Designing a helical minibinder against a bacterial globin domain

The surface this binder covers is mostly helical, with a methionine-rich patch bordered by arginine, lysine and several other polar side chains. It belongs to a bacterial globin domain-containing protein, and the 83-residue minibinder lies against it using its second and third helices.

Target sequence: MNAADRVMQSYGRCCASTGFFDDFYRHFLASSPQIRAKFATTDMTAQKHLLRAGIMNLVMYARGMSDSKLRALGASHSRAALDIRPELYDLWLDALLMAVAEHDRDCDAETRDAWRDVMGRGIAVIKSYY

Starting binder sequence: MSLFKGLTEEEIKAVRKIMSVVRKMFKVLLEEGVDFDEALDAVTEYYFAAIRDLPEHVKKVAPELFYDIAKEFDEEDEERKKQ

Modelled complex:
């Protein structure tokens, strides 16, 4: 089973688990004052929607969808726009894996490695526009 | 075709029904002007609910069909935006 299919199955289990997206944001906001400042006035209900879309875009990119949406995300998150510094994506991924470990009953080392691999491919594209 | 190897006729029918709904959801949502990312999220939510109780050997083959349909609609949506 390839890494993208492993992530897709794990994400399906996480989506069926109550509080997965809430717990992601709890971890993410706790990880850095810089992140808390960027989200200080943000509607967190809307942010859950963007998180879900982001995860699926990264999965679809790993499965061969074009990088056009990731290029657009890279441009909007770059130094000239929202100025999302590259190191913040590491905190994002760490928070995501904490939530996965809490909500995927089948989470193991292979599952965590698959998430890092699959998310990391598209994150590298997004970072490249900084 | 080879994707269905090892599946029973009932399993193939179940997967085909799921993918028929996935395709219809993409079509309707995009025709109504829903952004592709929002459509993908809604269709993914349906997909996860529909496959949840299927056997593991079916769950292993279903994602490939889902990815192919999603890519098809992404390409159509991108083409429509170019006019």
């Amino acid at each position: 089973m390839n890494a993208a299919d492993r992530v897709m199955q794990s994400y399906g289990r996480c989506c069926a688990s109550t509080g997965f997206f809430d717990d992601f944001y709890r971890h993410f906001l706790a990880s850095s004052p810089q992140i808390r400042a960027k989200f200080a006035t943000t509607d967190m209900t809307a942010q859950k929607h963007l998180l879900r879309a982001g995860i699926m875009n990264l999965v679809m990119y790993a499965r061969g969808m074009s990088d056009s949406k990731l290029r657009a995300l890279g441009a909007s998150h770059s130094r000239a726009a929202l100025d999302i510094r590259p190191e913040l994506y590491d905190l994002w991924l760490d928070a995501l894996l904490m939530a996965v470990a809490e909500h995927d009953r089948d989470c193991d080392a292979e599952t965590r490695d698959a998430w890092r691999d699959v998310m990391g491919r598209g994150i590298a594209v997004i970072k490249s526009y900084y | 075709m080879s994707l269905f190897k090892g599946l029973t006729e009932e399993e193939i029918k179940a997967v085909r029904k799921i993918m028929s709904v996935v395709r219809k959801m993409f079509k309707v949502l995009l025709e109504e002007g829903v952004d592709f990312d929002e459509a993908l999220d809604a269709v993914t939510e349906y997909y996860f609910a529909a496959i949840r109780d299927l056997p593991e050997h079916v769950k292993k083959v279903a994602p490939e069909l889902f990815y192919d349909i999603a890519k098809e609609f992404d390409e159509e949506d991108e083409e429509r935006k170019k006019q």

All structures here are computed rather than measured, and every effect on binding is a judgment drawn from how the modelled interface is rated.

At the start, binder helix 2 rests L40 and T44 on target M56, sets Y47 and F48 near target M8, and pairs D41 and E45 with target R52. Helix 3 lays F66, Y67 and A70 across target M8 and M60, while its acidic residues meet target R63 and K69. Each variant is built on, and compared with, the best design so far, called the parent sequence. Replacements always refer to the binder.

1. E38L/Y47F alters helix 2, where E38 has no lasting contact with the target and Y47 lies against target M8. With both in place, predicted binding falls sharply, and the parent sequence stays. Neither new residue holds a contact, and the binder shifts, losing the hydrogen bond from D37 to target N57 and the packing of L40 on target M56. The tyrosine hydroxyl may help seat the binder, but the new leucine could also be responsible.

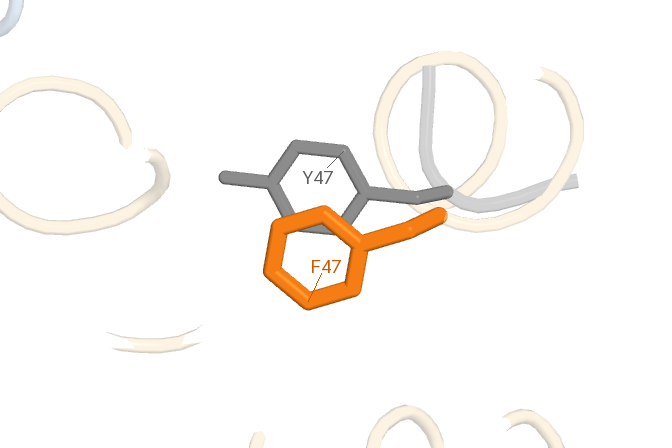
Y47F with the old binder laid onto the new pose, the old side chain in gray and the new one in orange; target residues, blue in close-ups, are too distant to be drawn here. Dashes in these pictures mark polar contacts in a single prediction; the discussion ignores those that don't recur across predictions.

2. R23E/T44S reverses a charge on helix 1, which makes no steady contact there, and removes a methyl group from the threonine touching target M56. The change seems to do nothing to predicted binding and is not kept. S44 still reaches target M56, and nearby packing rearranges, with L40 gaining target N57 and F48 losing target C15. Serine appears tolerable in this setting.

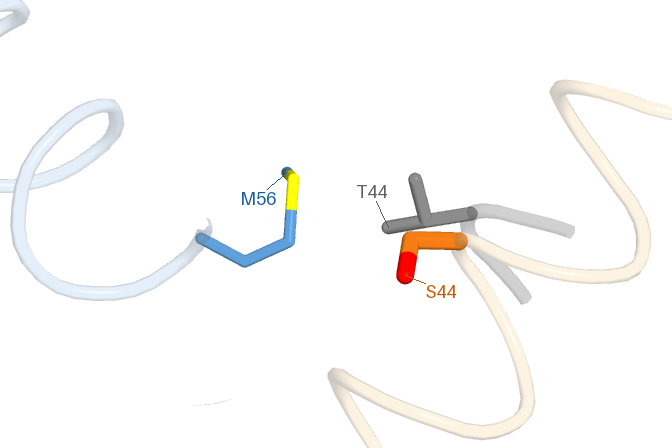
T44S beside target M56.

3. F48L/Y67R replaces two aromatic residues. F48 covers target M8, Y11, G12 and C15, while Y67 lies across target M8, M60 and R63 and hydrogen bonds to target D5. The predicted outcome for engagement of the target is a large loss, so the variant is dropped. L48 reaches only target Y11 and G12. R67 forms a salt bridge with target D5, but gives up the ring's packing and brings a positive charge close to target R63. Lost nonpolar coverage and repulsion probably both contribute.

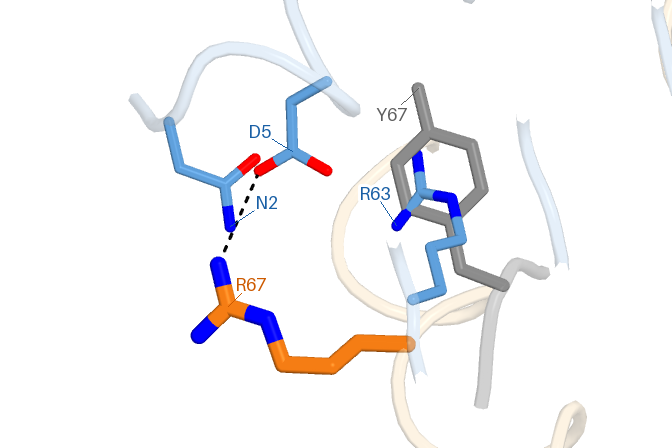
Y67R with target N2, D5 and R63, the old binder laid onto the new pose.

4. E45Q neutralizes a helix 2 glutamate that forms a salt bridge with target R52. With it in place, the target is predicted to be engaged better than by the parent sequence, and this variant becomes the new parent. Q45 packs against target C15 and R52, and binder K71 picks up target G64. Since binder D41 already pairs with that arginine, a second acid may add little, whereas a neutral amide of similar length costs less to withdraw from water.

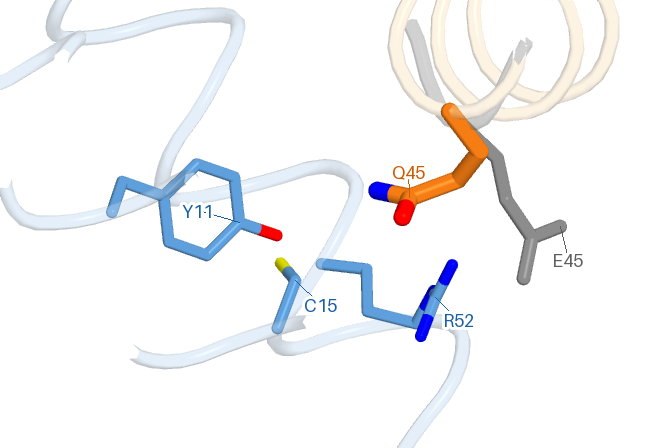
E45Q among target Y11, C15 and R52.

5. E56D shortens an acidic side chain on helix 3 that only grazes target Q9. With it in place, computed binding stays level, and the parent sequence keeps E56. D56 has no persistent contact, which suggests that the glancing one contributes little.

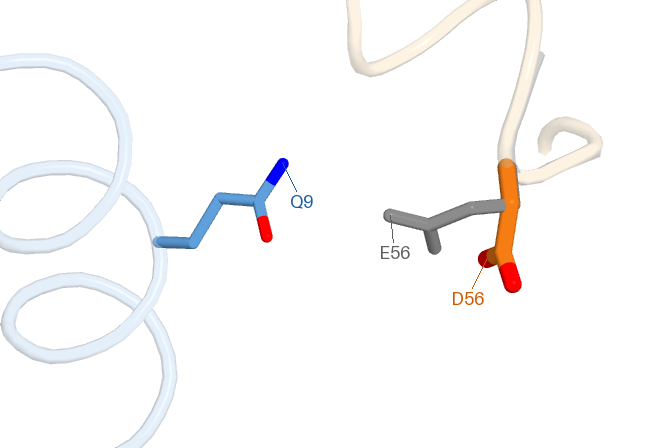
E56D near target Q9.

6. Q45K/Y67T changes the glutamine lying on target C15 and R52, along with the tyrosine that spans target D5, M8, M60 and R63. The change seems to hurt modelled binding and is discarded. K45 still touches target R52, but now sets one positive charge beside another. T67 keeps target M60 and R63, hydrogen bonding to the latter, yet no longer reaches target D5 or M8. Binder A70 also loses target M60. Either repulsion or reduced coverage could explain the decline, which new contacts around target S66 to K69 do not offset.

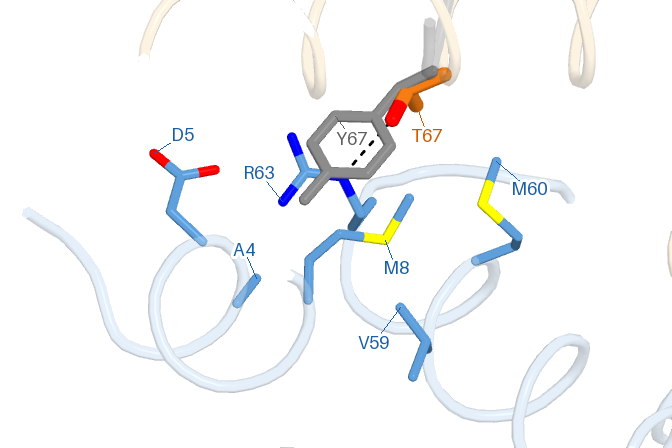
Y67T with target A4, D5, M8, V59, M60 and R63.

7. D41Y/K59Q replaces the helix 2 aspartate that packs and forms a salt bridge with target R52, plus a helix 3 lysine that brushes target Q9. The result for predicted engagement is a heavy loss, and neither replacement is carried forward. Y41 lies against the arginine without balancing its charge, while Q59 brushes target Q9 much as lysine did. The lost salt bridge is the likelier cause, particularly as position 45 is already neutral.

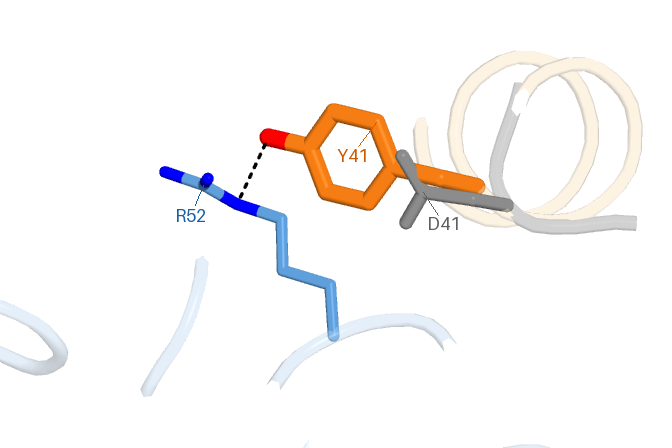
D41Y next to target R52.

8. K71L replaces a helix 3 lysine that hydrogen bonds to the backbone of target R63 and rests on the loop at target G64 and M65. With leucine there, the target is modelled as engaged about as well as by the parent sequence, which is retained. L71 contacts target M60 and M65, so added nonpolar packing plausibly makes up for the missing hydrogen bond.

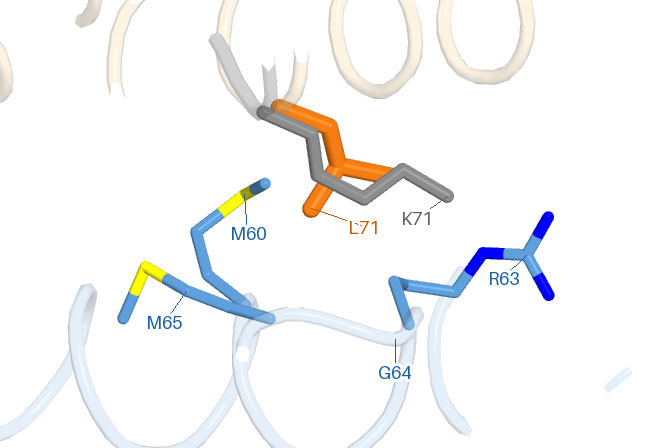
K71L with target M60, R63, G64 and M65.

9. E56K/F66N alters helix 3, where E56 skims target Q9 and F66 presses on target M8. With the pair in place, expected binding drops steeply, and the variant is set aside. K56 makes no steady contact, and N66 hardly reaches the methionine. A small polar amide is probably a poor substitute for a ring beside this nonpolar surface, although the charge reversal is not tested separately.

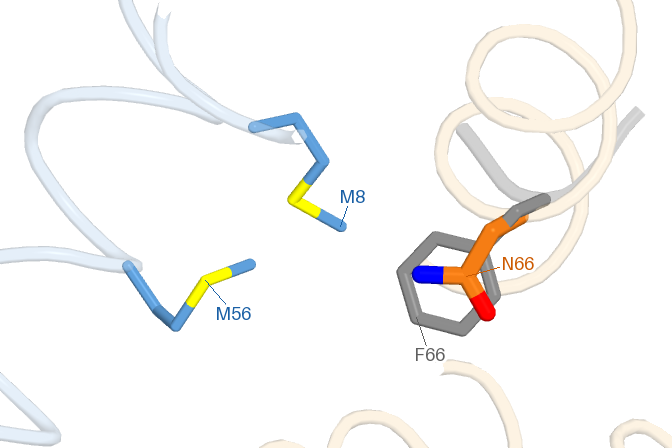
F66N near target M8 and M56.

10. T44V/Y67D changes the threonine on target M56 and the tyrosine that covers target M8, M60 and R63 while bonding to target D5. The change seems to hurt predicted binding badly, and the parent sequence stands. The binder cannot be placed reliably, so there are no new contacts to interpret. On chemical grounds, an aspartate between methionines and near target D5 looks costly, but a role for the valine cannot be excluded.

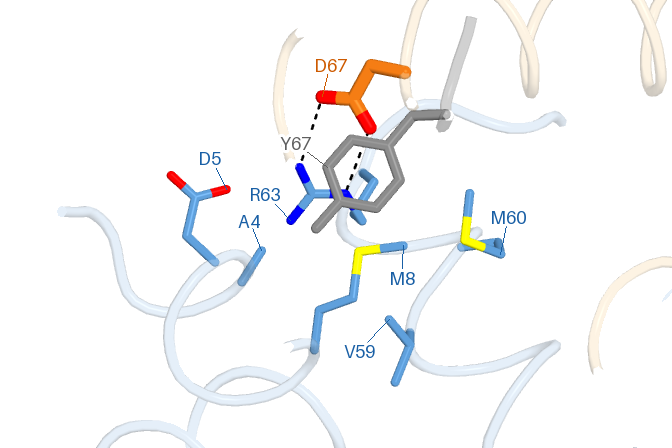
Y67D with target A4, D5, M8, V59, M60 and R63.

11. D37N/Y67L neutralizes a helix 2 aspartate that touches target A53 and hydrogen bonds to target N57, and replaces the tyrosine contacting target D5, M8, M60 and R63. The predicted outcome for engagement is an improvement, so both join E45Q in the parent sequence. N37 keeps the aspartate's contacts. L67 gives up the bond to target D5 and settles against target M8, V59 and R63, while binder L40, P63 and E64 gain packing on target M60, M8 and R63, respectively. Leucine may let the helices sit more snugly while keeping the patch covered, though the credit cannot be divided between the replacements.

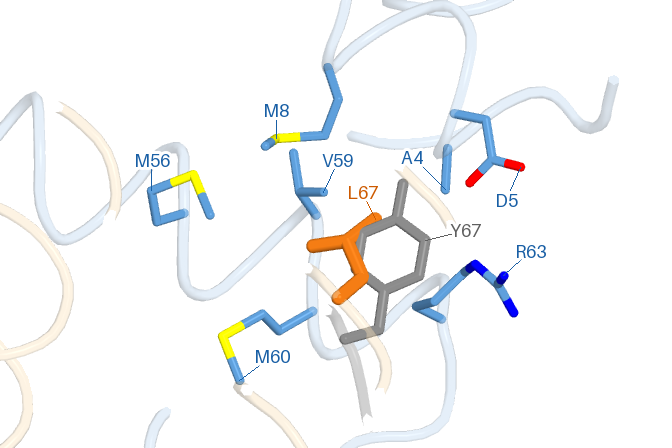
Y67L among target A4, D5, M8, M56, V59, M60 and R63.

12. T44S/K60L trims the threonine on target M56 and replaces a helix 3 lysine in marginal contact with target M1 and Q9. With these in place, the target is predicted to be engaged less well than by the parent sequence, and both are dropped. S44 still meets target M56 and L60 packs against target M1, but binder N37 and E64 lose their packing on target A53 and R63. Serine seemed harmless in variant 2, so either the leucine is unfavorable or this parent depends more on the threonine methyl.

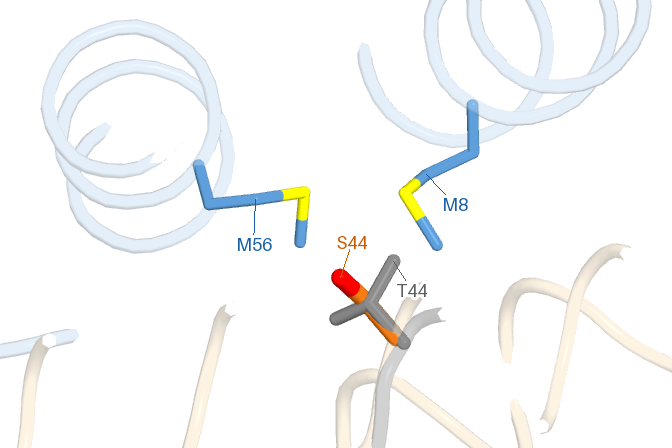
T44S with target M8 and M56.

13. A70F puts a large ring where a helix 3 alanine touches target M60. With it in place, computed binding falls, so alanine stays. F70 reaches both target M60 and M65, but binder D74 and E78 lose their salt bridges to target K69, and binder K71 comes close to the like charge of target R63. The added bulk probably nudges the end of the helix out of position.

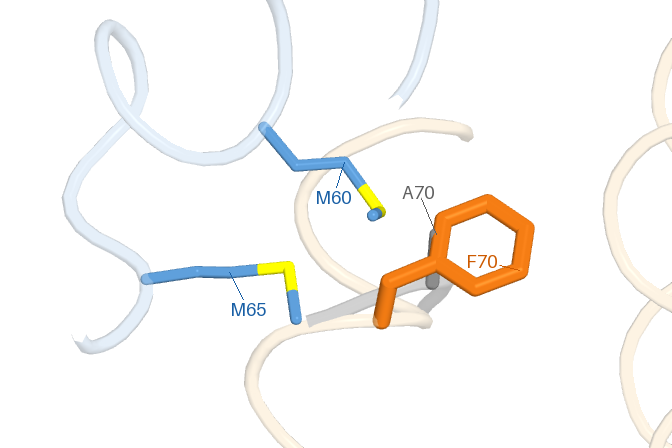
A70F against target M60 and M65.

14. D74N removes the charge from a helix 3 residue that lies on target M65 and forms a salt bridge with target K69. The change seems to make little difference to predicted binding and is not adopted. N74 keeps the methionine contact and hydrogen bonds to the lysine, while binder D77 loses its own salt bridge there. A neutral polar partner appears sufficient at position 74.

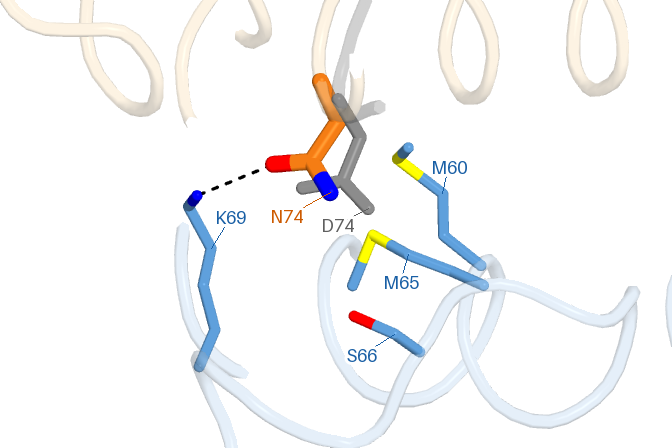
D74N with target M60, M65, S66 and K69.

15. E38L/T44S combines a replacement at a glutamate lacking steady target contact with the trimming of the threonine on target M56. The modelled outcome for engagement is a loss, leaving the parent sequence unchanged. L38 finds no lasting partner, and S44 stays on the methionine. As in variant 12, binder N37 and E64 lose packing on target A53 and R63, and here the E64 salt bridge goes too. The repeated pattern points toward serine in this parent, but E38L also features in variant 1 and remains a suspect.

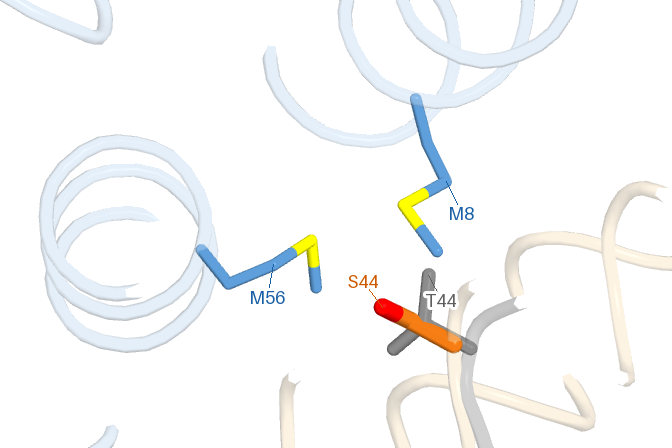
T44S alongside target M8 and M56.

16. F48H/K59Y replaces the ring covering target M8, Y11, G12 and C15, and the lysine that lightly touches target Q9. With both in place, the target is expected to be engaged worse than by the parent sequence, so neither is kept. H48 misses target C15, and binder Q45 loses target R52, although Y59 gains packing and a backbone hydrogen bond with target Q9. The smaller, more polar histidine probably suits this patch less well than phenylalanine, but its effect is not isolated.

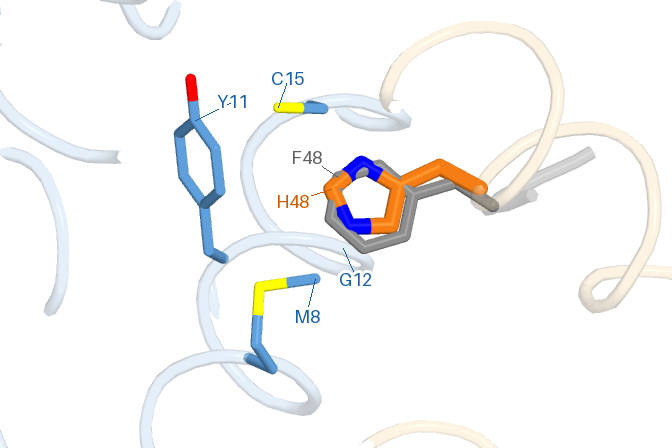
F48H over target M8, Y11, G12 and C15.

The best design overall is variant 11, which carries D37N/E45Q/Y67L. It is predicted to bind better than the starting design, and its interface is modelled with confidence.

Final binder sequence: MSLFKGLTEEEIKAVRKIMSVVRKMFKVLLEEGVDFNEALDAVTQYYFAAIRDLPEHVKKVAPELFLDIAKEFDEEDEERKKQ

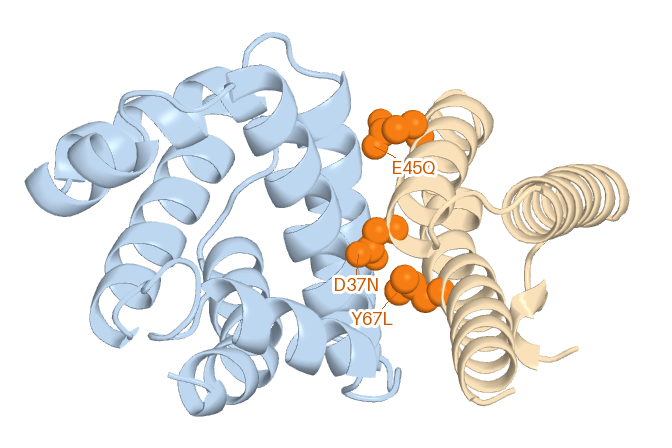
The final complex, with the target in pale blue, the binder in pale orange and the side chains that differ from the start as orange spheres.

The predictions favor a binder that covers target M8, M56 and M60 with well-fitted, largely nonpolar side chains. Binder L40, T44, Y47, F48, F66, L67 and A70 carry this central contact. Phenylalanine is the favored choice at 48 and 66, and leucine at 67, while variants with arginine, threonine or aspartate at 67 all fare worse. Keeping T44 and Y47 is also the safer course. Those preferences all rest on paired replacements, whereas the preference for small alanine over phenylalanine at 70 is shown directly.

Around the rim, the predictions favor an acid at binder 41 and a neutral amide at 45, both facing target R52. The best design also has asparagine at 37 bonding to target N57, E64 paired with target R63, and acids toward the end of helix 3 meeting target K69. There is room for aspartate at binder 56, leucine at 71 or asparagine at 74, with no predicted gain. What the predictions suggest avoiding is positive charge at binder 45 or 67 beside the target's arginines, small polar residues at 66 or 67, and extra bulk that adds a local contact at the expense of others.